Nanobody mutations at a strand-and-loop site on an archaeal cyclophilin-like domain

A surface that mixes hydrophobic side chains, charges and exposed backbone poses an awkward problem: a binder must cover the greasy parts while replacing the hydrogen bonds that polar groups made with water. The site here, on an archaeal cyclophilin TM1367-like domain-containing protein, had leucine, valine and phenylalanine on strands, with lysines and acidic residues in the adjoining loops.

Target sequence: MEIRGKAKITCDLKRHLSPRTVGTIMRSLPLEGHAHLLGKSILYFETSVDSGIERSRTEFKKGDVAFLPSTGSICFFLNDTVFAKTMTPIGKLDGDVESLKDAKSGDVLCVYEDTA

Starting nanobody: EVQLVESGGGLVQAGGSLRLFCAASGFIDSIFMIAWLRQAPGKRREWVAYINSDDIINYADSVRDRFTISRDNAKNTVSLQMNSLKPEDTAIYFCAAVEEEGIVVNGDDNKGVHWGQGTQVTVSS

Backbone model:
Amino acid sequence: MEIRGKAKITCDLKRHLSPRTVGTIMRSLPLEGHAHLLGKSILYFETSVDSGIERSRTEFKKGDVAFLPSTGSICFFLNDTVFAKTMTPIGKLDGDVESLKDAKSGDVLCVYEDTA
Amino acid sequence: EVQLVESGGGLVQAGGSLRLFCAASGFIDSIFMIAWLRQAPGKRREWVAYINSDDIINYADSVRDRFTISRDNAKNTVSLQMNSLKPEDTAIYFCAAVEEEGIVVNGDDNKGVHWGQGTQVTVSS
């Protein structure tokens, strides 16, 4: 995952968390969109990925990655957070999550497969 | 507007029990989750328990197995049964109504939340 021109961090998508949703996302890479922030806790962007509810929960830890089916959003958790709706867990960030707190609304977020 | 009224707070000895109530009124159709939070003197506000519109329930680890949240849809009330109370549970307890895309965090960065005025719970040793 990359904030274009700002930061790059490994996003470890974990198929065992949500096999259908993670599989669909992986087949859709690369994905990009404009950054949105909910408070200081959730950085997200909308995608055209369509996947139903899968193994969803409302609690997430700093560094978690989740999918919100209602908007097709990929969400990155910058803090421990309870979201009012359920989200599908899809993975974890591996690296310096604090580097993402510099993101601003309108930055471009990119998720792409790491071929290294 | 959403209005929340907390009740049931008070003074209790350690090991005792209290039951808190949160009655919701107003535009409650936009509310996706009811949460209980608490704030002890000199500490950050922390979430304690929540129940969402799909009846998904969870608790903070510090209260798990001692507190029980429940909802009465006929009365639009949510209650928090608090058993085996400890002096560490002393705090102002807040009911929070959380909108569809609202978030609850420990501390002050909660979004999409309507707050009650709070009810004092004091646990004596």

All structures and binding effects described here were predicted by computation, and none was measured. Each variant was made from, and compared with, the best design so far, called the template. Numbering runs sequentially along each chain, without an antibody scheme, and residues belong to the nanobody unless marked as the target's.

1. Y50W+D109L changed two loops at once. Y50 in CDR2 had hydrogen-bonded to target T58 and lain against target T58, E59 and V82, while D109 in CDR3 had touched target G39 and K40, bonding to the latter's backbone. Predicted binding was far weaker, and the model could not place the variant reliably. The bulkier ring, the loss of a hydrogen-bond acceptor at 109, or both could have been responsible.

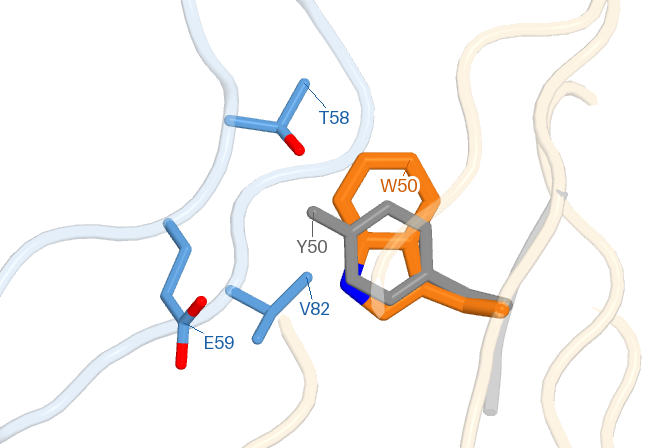
Y50W near target T58, E59 and V82, with the old side chain gray, the new one orange and target residues blue. In every panel, a dashed line is a polar contact in that particular model; the text counts only contacts that most of the models share.

2. D109R alone replaced the aspartate beside target G39 and K40. This variant was much less likely to bind, by the model. No dependable pose emerged, but a long, positive side chain probably could not substitute for a short carboxylate that accepted a backbone hydrogen bond next to a lysine.

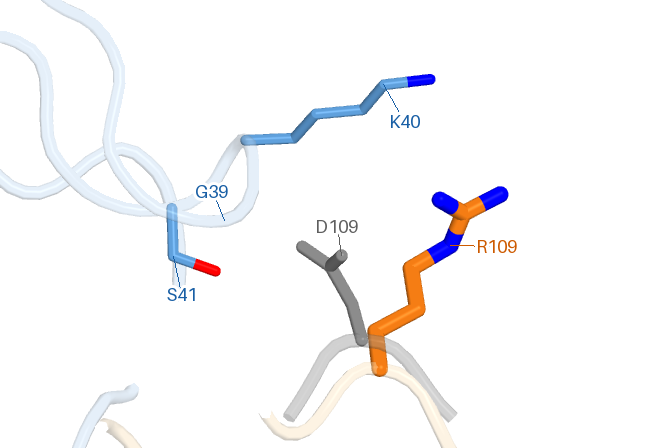
D109R beside target G39, K40 and S41.

3. I103M+K111V altered two CDR3 residues. I103 had rested on target L38, T81 and F83, and K111 on target G39. Predicted affinity increased, and this became the template. M103 kept the isoleucine's partners and also reached target S41 and I42, while V111 met target L38. Elsewhere, Y50 gained a hydrogen bond to target E59, and N52 to the backbone of target A84. Better hydrophobic coverage around target L38 may have helped, though neither mutation was tested alone.

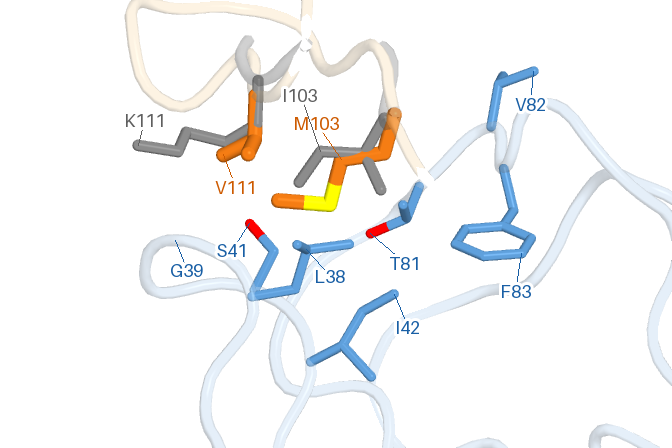
I103M+K111V among target L38, G39, S41, I42, T81 and F83.

4. E101V+V105T changed CDR3 residues that had touched target F83 and T81, respectively. Predicted binding was weaker. V101 only grazed target L38 and F83, whereas T105 stayed against target T81. Looser contact at 101 or the cost of burying a hydroxyl at 105 might explain the decline.

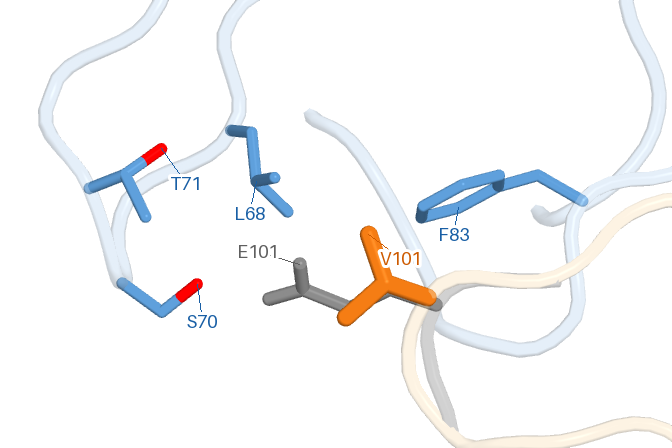
E101V with target L68, S70, T71 and F83.

5. D109H replaced an aspartate that, in this template, lay against target G39 and K40 and hydrogen-bonded to the target's K40 and S41 backbone and S41 side chain. Predicted affinity fell sharply. H109 still touched target K40 but made none of those bonds, suggesting that an imidazole could not reproduce the carboxylate's fit.

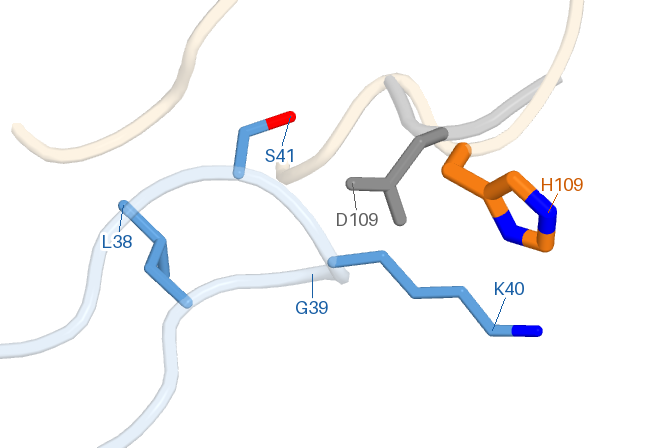
H109 from the D109H mutation beside target L38, G39, K40 and S41.

6. E100G removed a CDR3 side chain that had leaned on target K85 and, in the starting design, formed a salt bridge with it. By the model, the variant was more likely to bind, so it became the template. G100 merely brushed target F83, A84 and K85, and E101 lost its contact with target F83. The contacts did not explain the gain, although glycine may have eased strain in the loop.

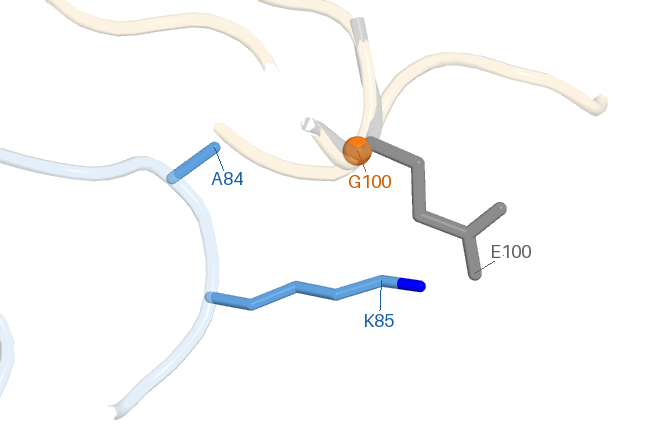
E100G next to target A84 and K85.

7. G102A added a methyl group where the CDR3 backbone had hydrogen-bonded to the backbone of target A84. Predicted binding became much weaker, with no trustworthy pose. The position probably lacked room for a side chain or needed backbone angles that favor glycine.

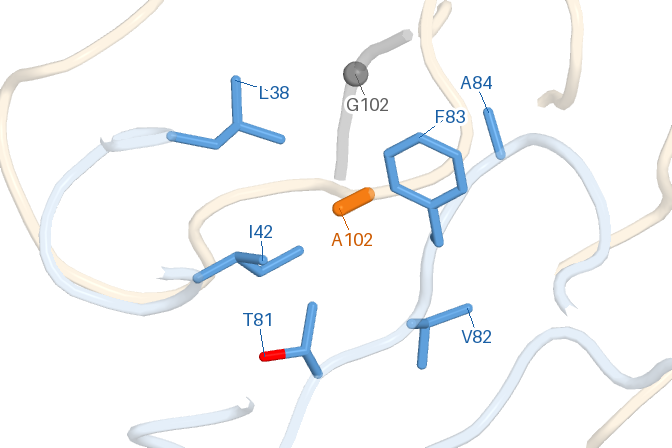
G102A laid onto the template's pose, with target L38, I42, V82, F83 and A84.

8. Y50E+D109N replaced the tyrosine bonded to target T58 and E59 and the aspartate bonded to target K40 and S41. A large decrease in predicted affinity followed. E50 kept its links to target T58 and V82 but lost target E59, as did the hydrogen bond from N58, and N109 scarcely reached target K40. A new salt bridge from E101 to target K85 evidently did not compensate. Repulsion from target E59 and the lost bonds at 109 were both plausible causes.

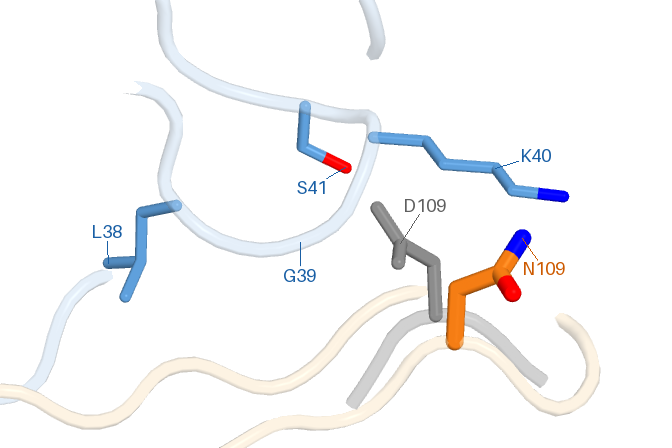
D109N near target L38, G39, K40 and S41.

9. N52Y+D109N paired the same change beside target K40 and S41 with a mutation in CDR2, where N52 had bonded to the backbone of target A84. The model rated this variant far less likely to bind and gave no reliable arrangement for it. Tyrosine may have crowded the target backbone, but its effect could not be separated from that of D109N.

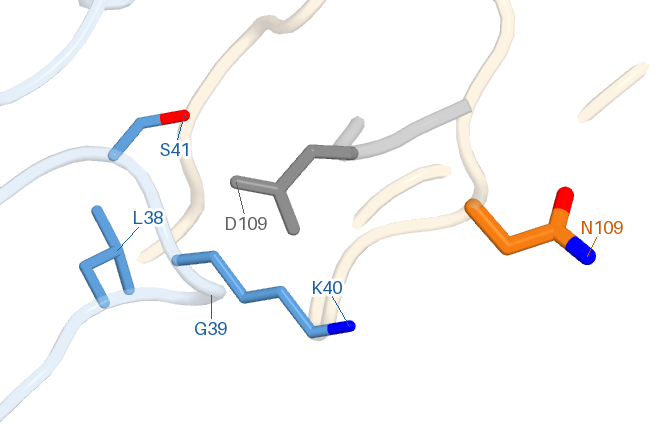
D109N laid onto the template's pose, with target L38, G39, K40 and S41.

10. G102V put a branched side chain on the residue whose backbone paired with target A84. Predicted affinity dropped steeply, and the complex could not be modelled with confidence. Together with the alanine result, this suggested that even a small side chain disrupted the close approach of the backbones.

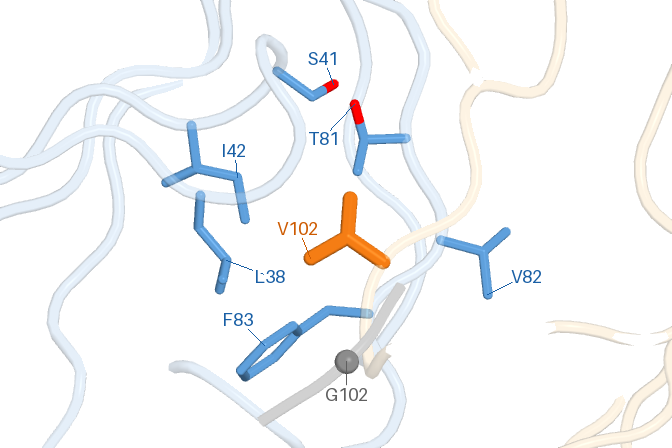
G102V with target L38, S41, I42, T81, V82 and F83.

11. G100E+D109N restored glutamate where glycine had skimmed target F83, A84 and K85, and changed the aspartate bonded to target K40 and S41. Predicted binding was far weaker. E100 formed a salt bridge with target K85, while N109 made only glancing contact with target K40. Undoing E100G presumably cost something, but the size of the loss suggested that the neutral amide at 109 also hurt.

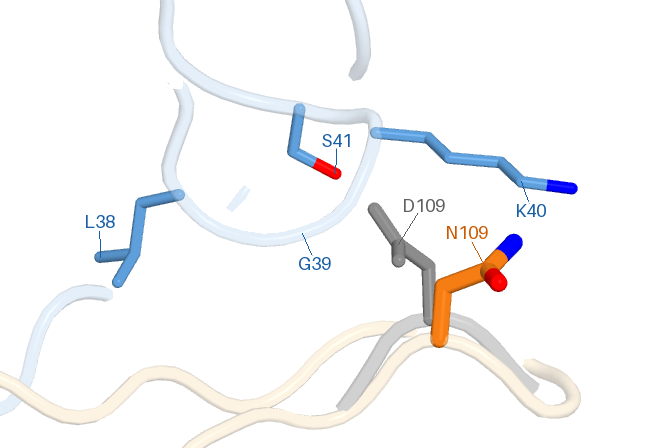
D109N alongside target L38, G39, K40 and S41.

12. D109E kept the charge but added a methylene to the side chain held against target G39, K40 and S41. The variant was much less likely to bind, according to the model. E109 touched target K40 without retaining the hydrogen bonds. Negative charge alone therefore seemed insufficient, and the carboxylate apparently had to sit at aspartate's distance from the backbone.

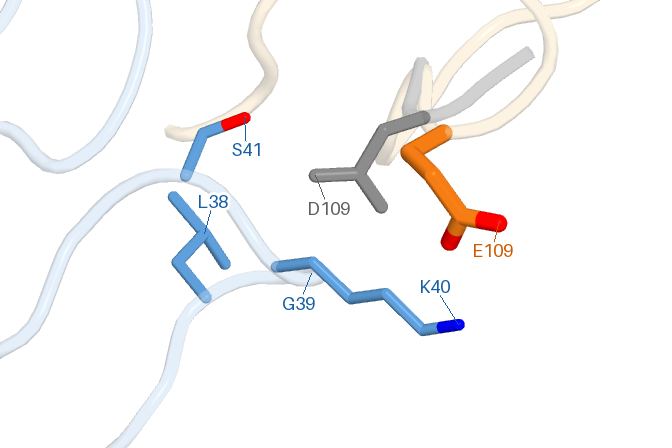
D109E beside target L38, G39, K40 and S41.

13. D29S+M103I changed a CDR1 residue with no persistent target contact and restored isoleucine where methionine had touched target L38, S41, I42, T81 and F83. Predicted binding was stronger, making this the template. S29 also lacked steady contact, I103 covered only target L38, T81 and F83, and Y50 again settled against target T58. The contacts offered no clear explanation and neither mutation could be credited separately, but methionine's extra reach appeared dispensable.

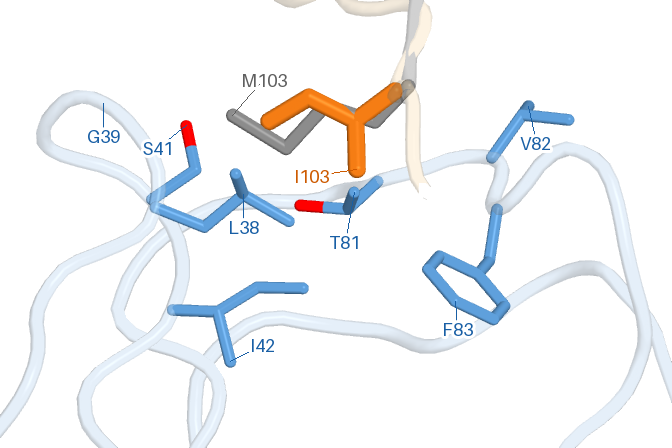
M103I among target L38, S41, I42, T81 and F83.

14. E101F put an aromatic ring in place of a glutamate that, in this template, lay against target F83. Predicted affinity was essentially unchanged, and the template was kept. F101 made only faint contacts with target L38, L68, S70, F83 and K85, so the ring probably found no snug place to bury itself.

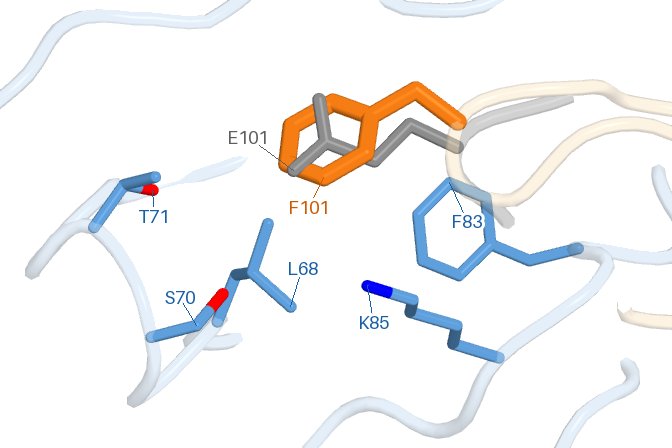
E101F near target L68, S70, T71, F83 and K85.

15. I56L+V105L exchanged two beta-branched residues for leucine. I56 in CDR2 had rested on target T58, and V105 on target T81. Predicted binding weakened greatly. L56 kept its partner, but L105 left target T81 and only grazed target S41 and D80, while D109 lost contact with target G39. This hinted that the larger residue at 105 disturbed the CDR3 fit, although I56L could have contributed.

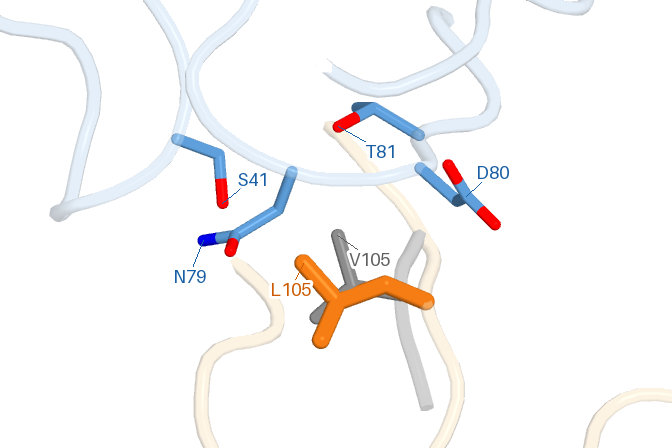
V105L with target S41, N79, D80 and T81.

The best design was variant 13, which differed from the start by D29S+E100G+K111V. Its predicted binding was far stronger than the starting nanobody's, and its interface was modelled with confidence.

Final nanobody: EVQLVESGGGLVQAGGSLRLFCAASGFISSIFMIAWLRQAPGKRREWVAYINSDDIINYADSVRDRFTISRDNAKNTVSLQMNSLKPEDTAIYFCAAVEGEGIVVNGDDNVGVHWGQGTQVTVSS

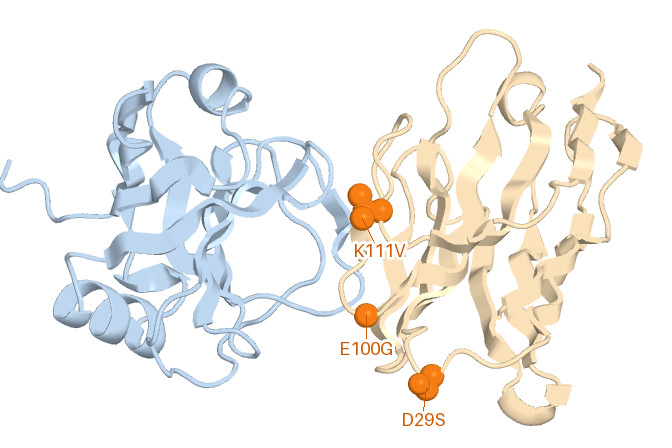
The final complex, with the target pale blue, the nanobody pale orange and the side chains changed by D29S+E100G+K111V as orange spheres.

Overall, the predictions favored a CDR3 that satisfied the target's backbone. G102 and V104 paired backbone to backbone with target A84 and V82, and D109 hydrogen-bonded to target K40 and S41. Around these, hydrophobic I103, V105 and V111 covered target L38, T81 and F83. Glycine was preferred to glutamate at 100, while position 101 accepted glutamate or phenylalanine about equally.

Outside CDR3, the favored design placed F32, M33 and framework W47 over the patch around target V82 and A84. It used polar Y50 and N58 to engage the target's T58 and E59 loop, and N52 to bond to the backbone of target A84. The predictions argued most clearly against adding a side chain at 102 or replacing aspartate at 109, even with glutamate. Substitutions at 50, 52, 56 and 105 also warranted caution, though they were only tested alongside other mutations.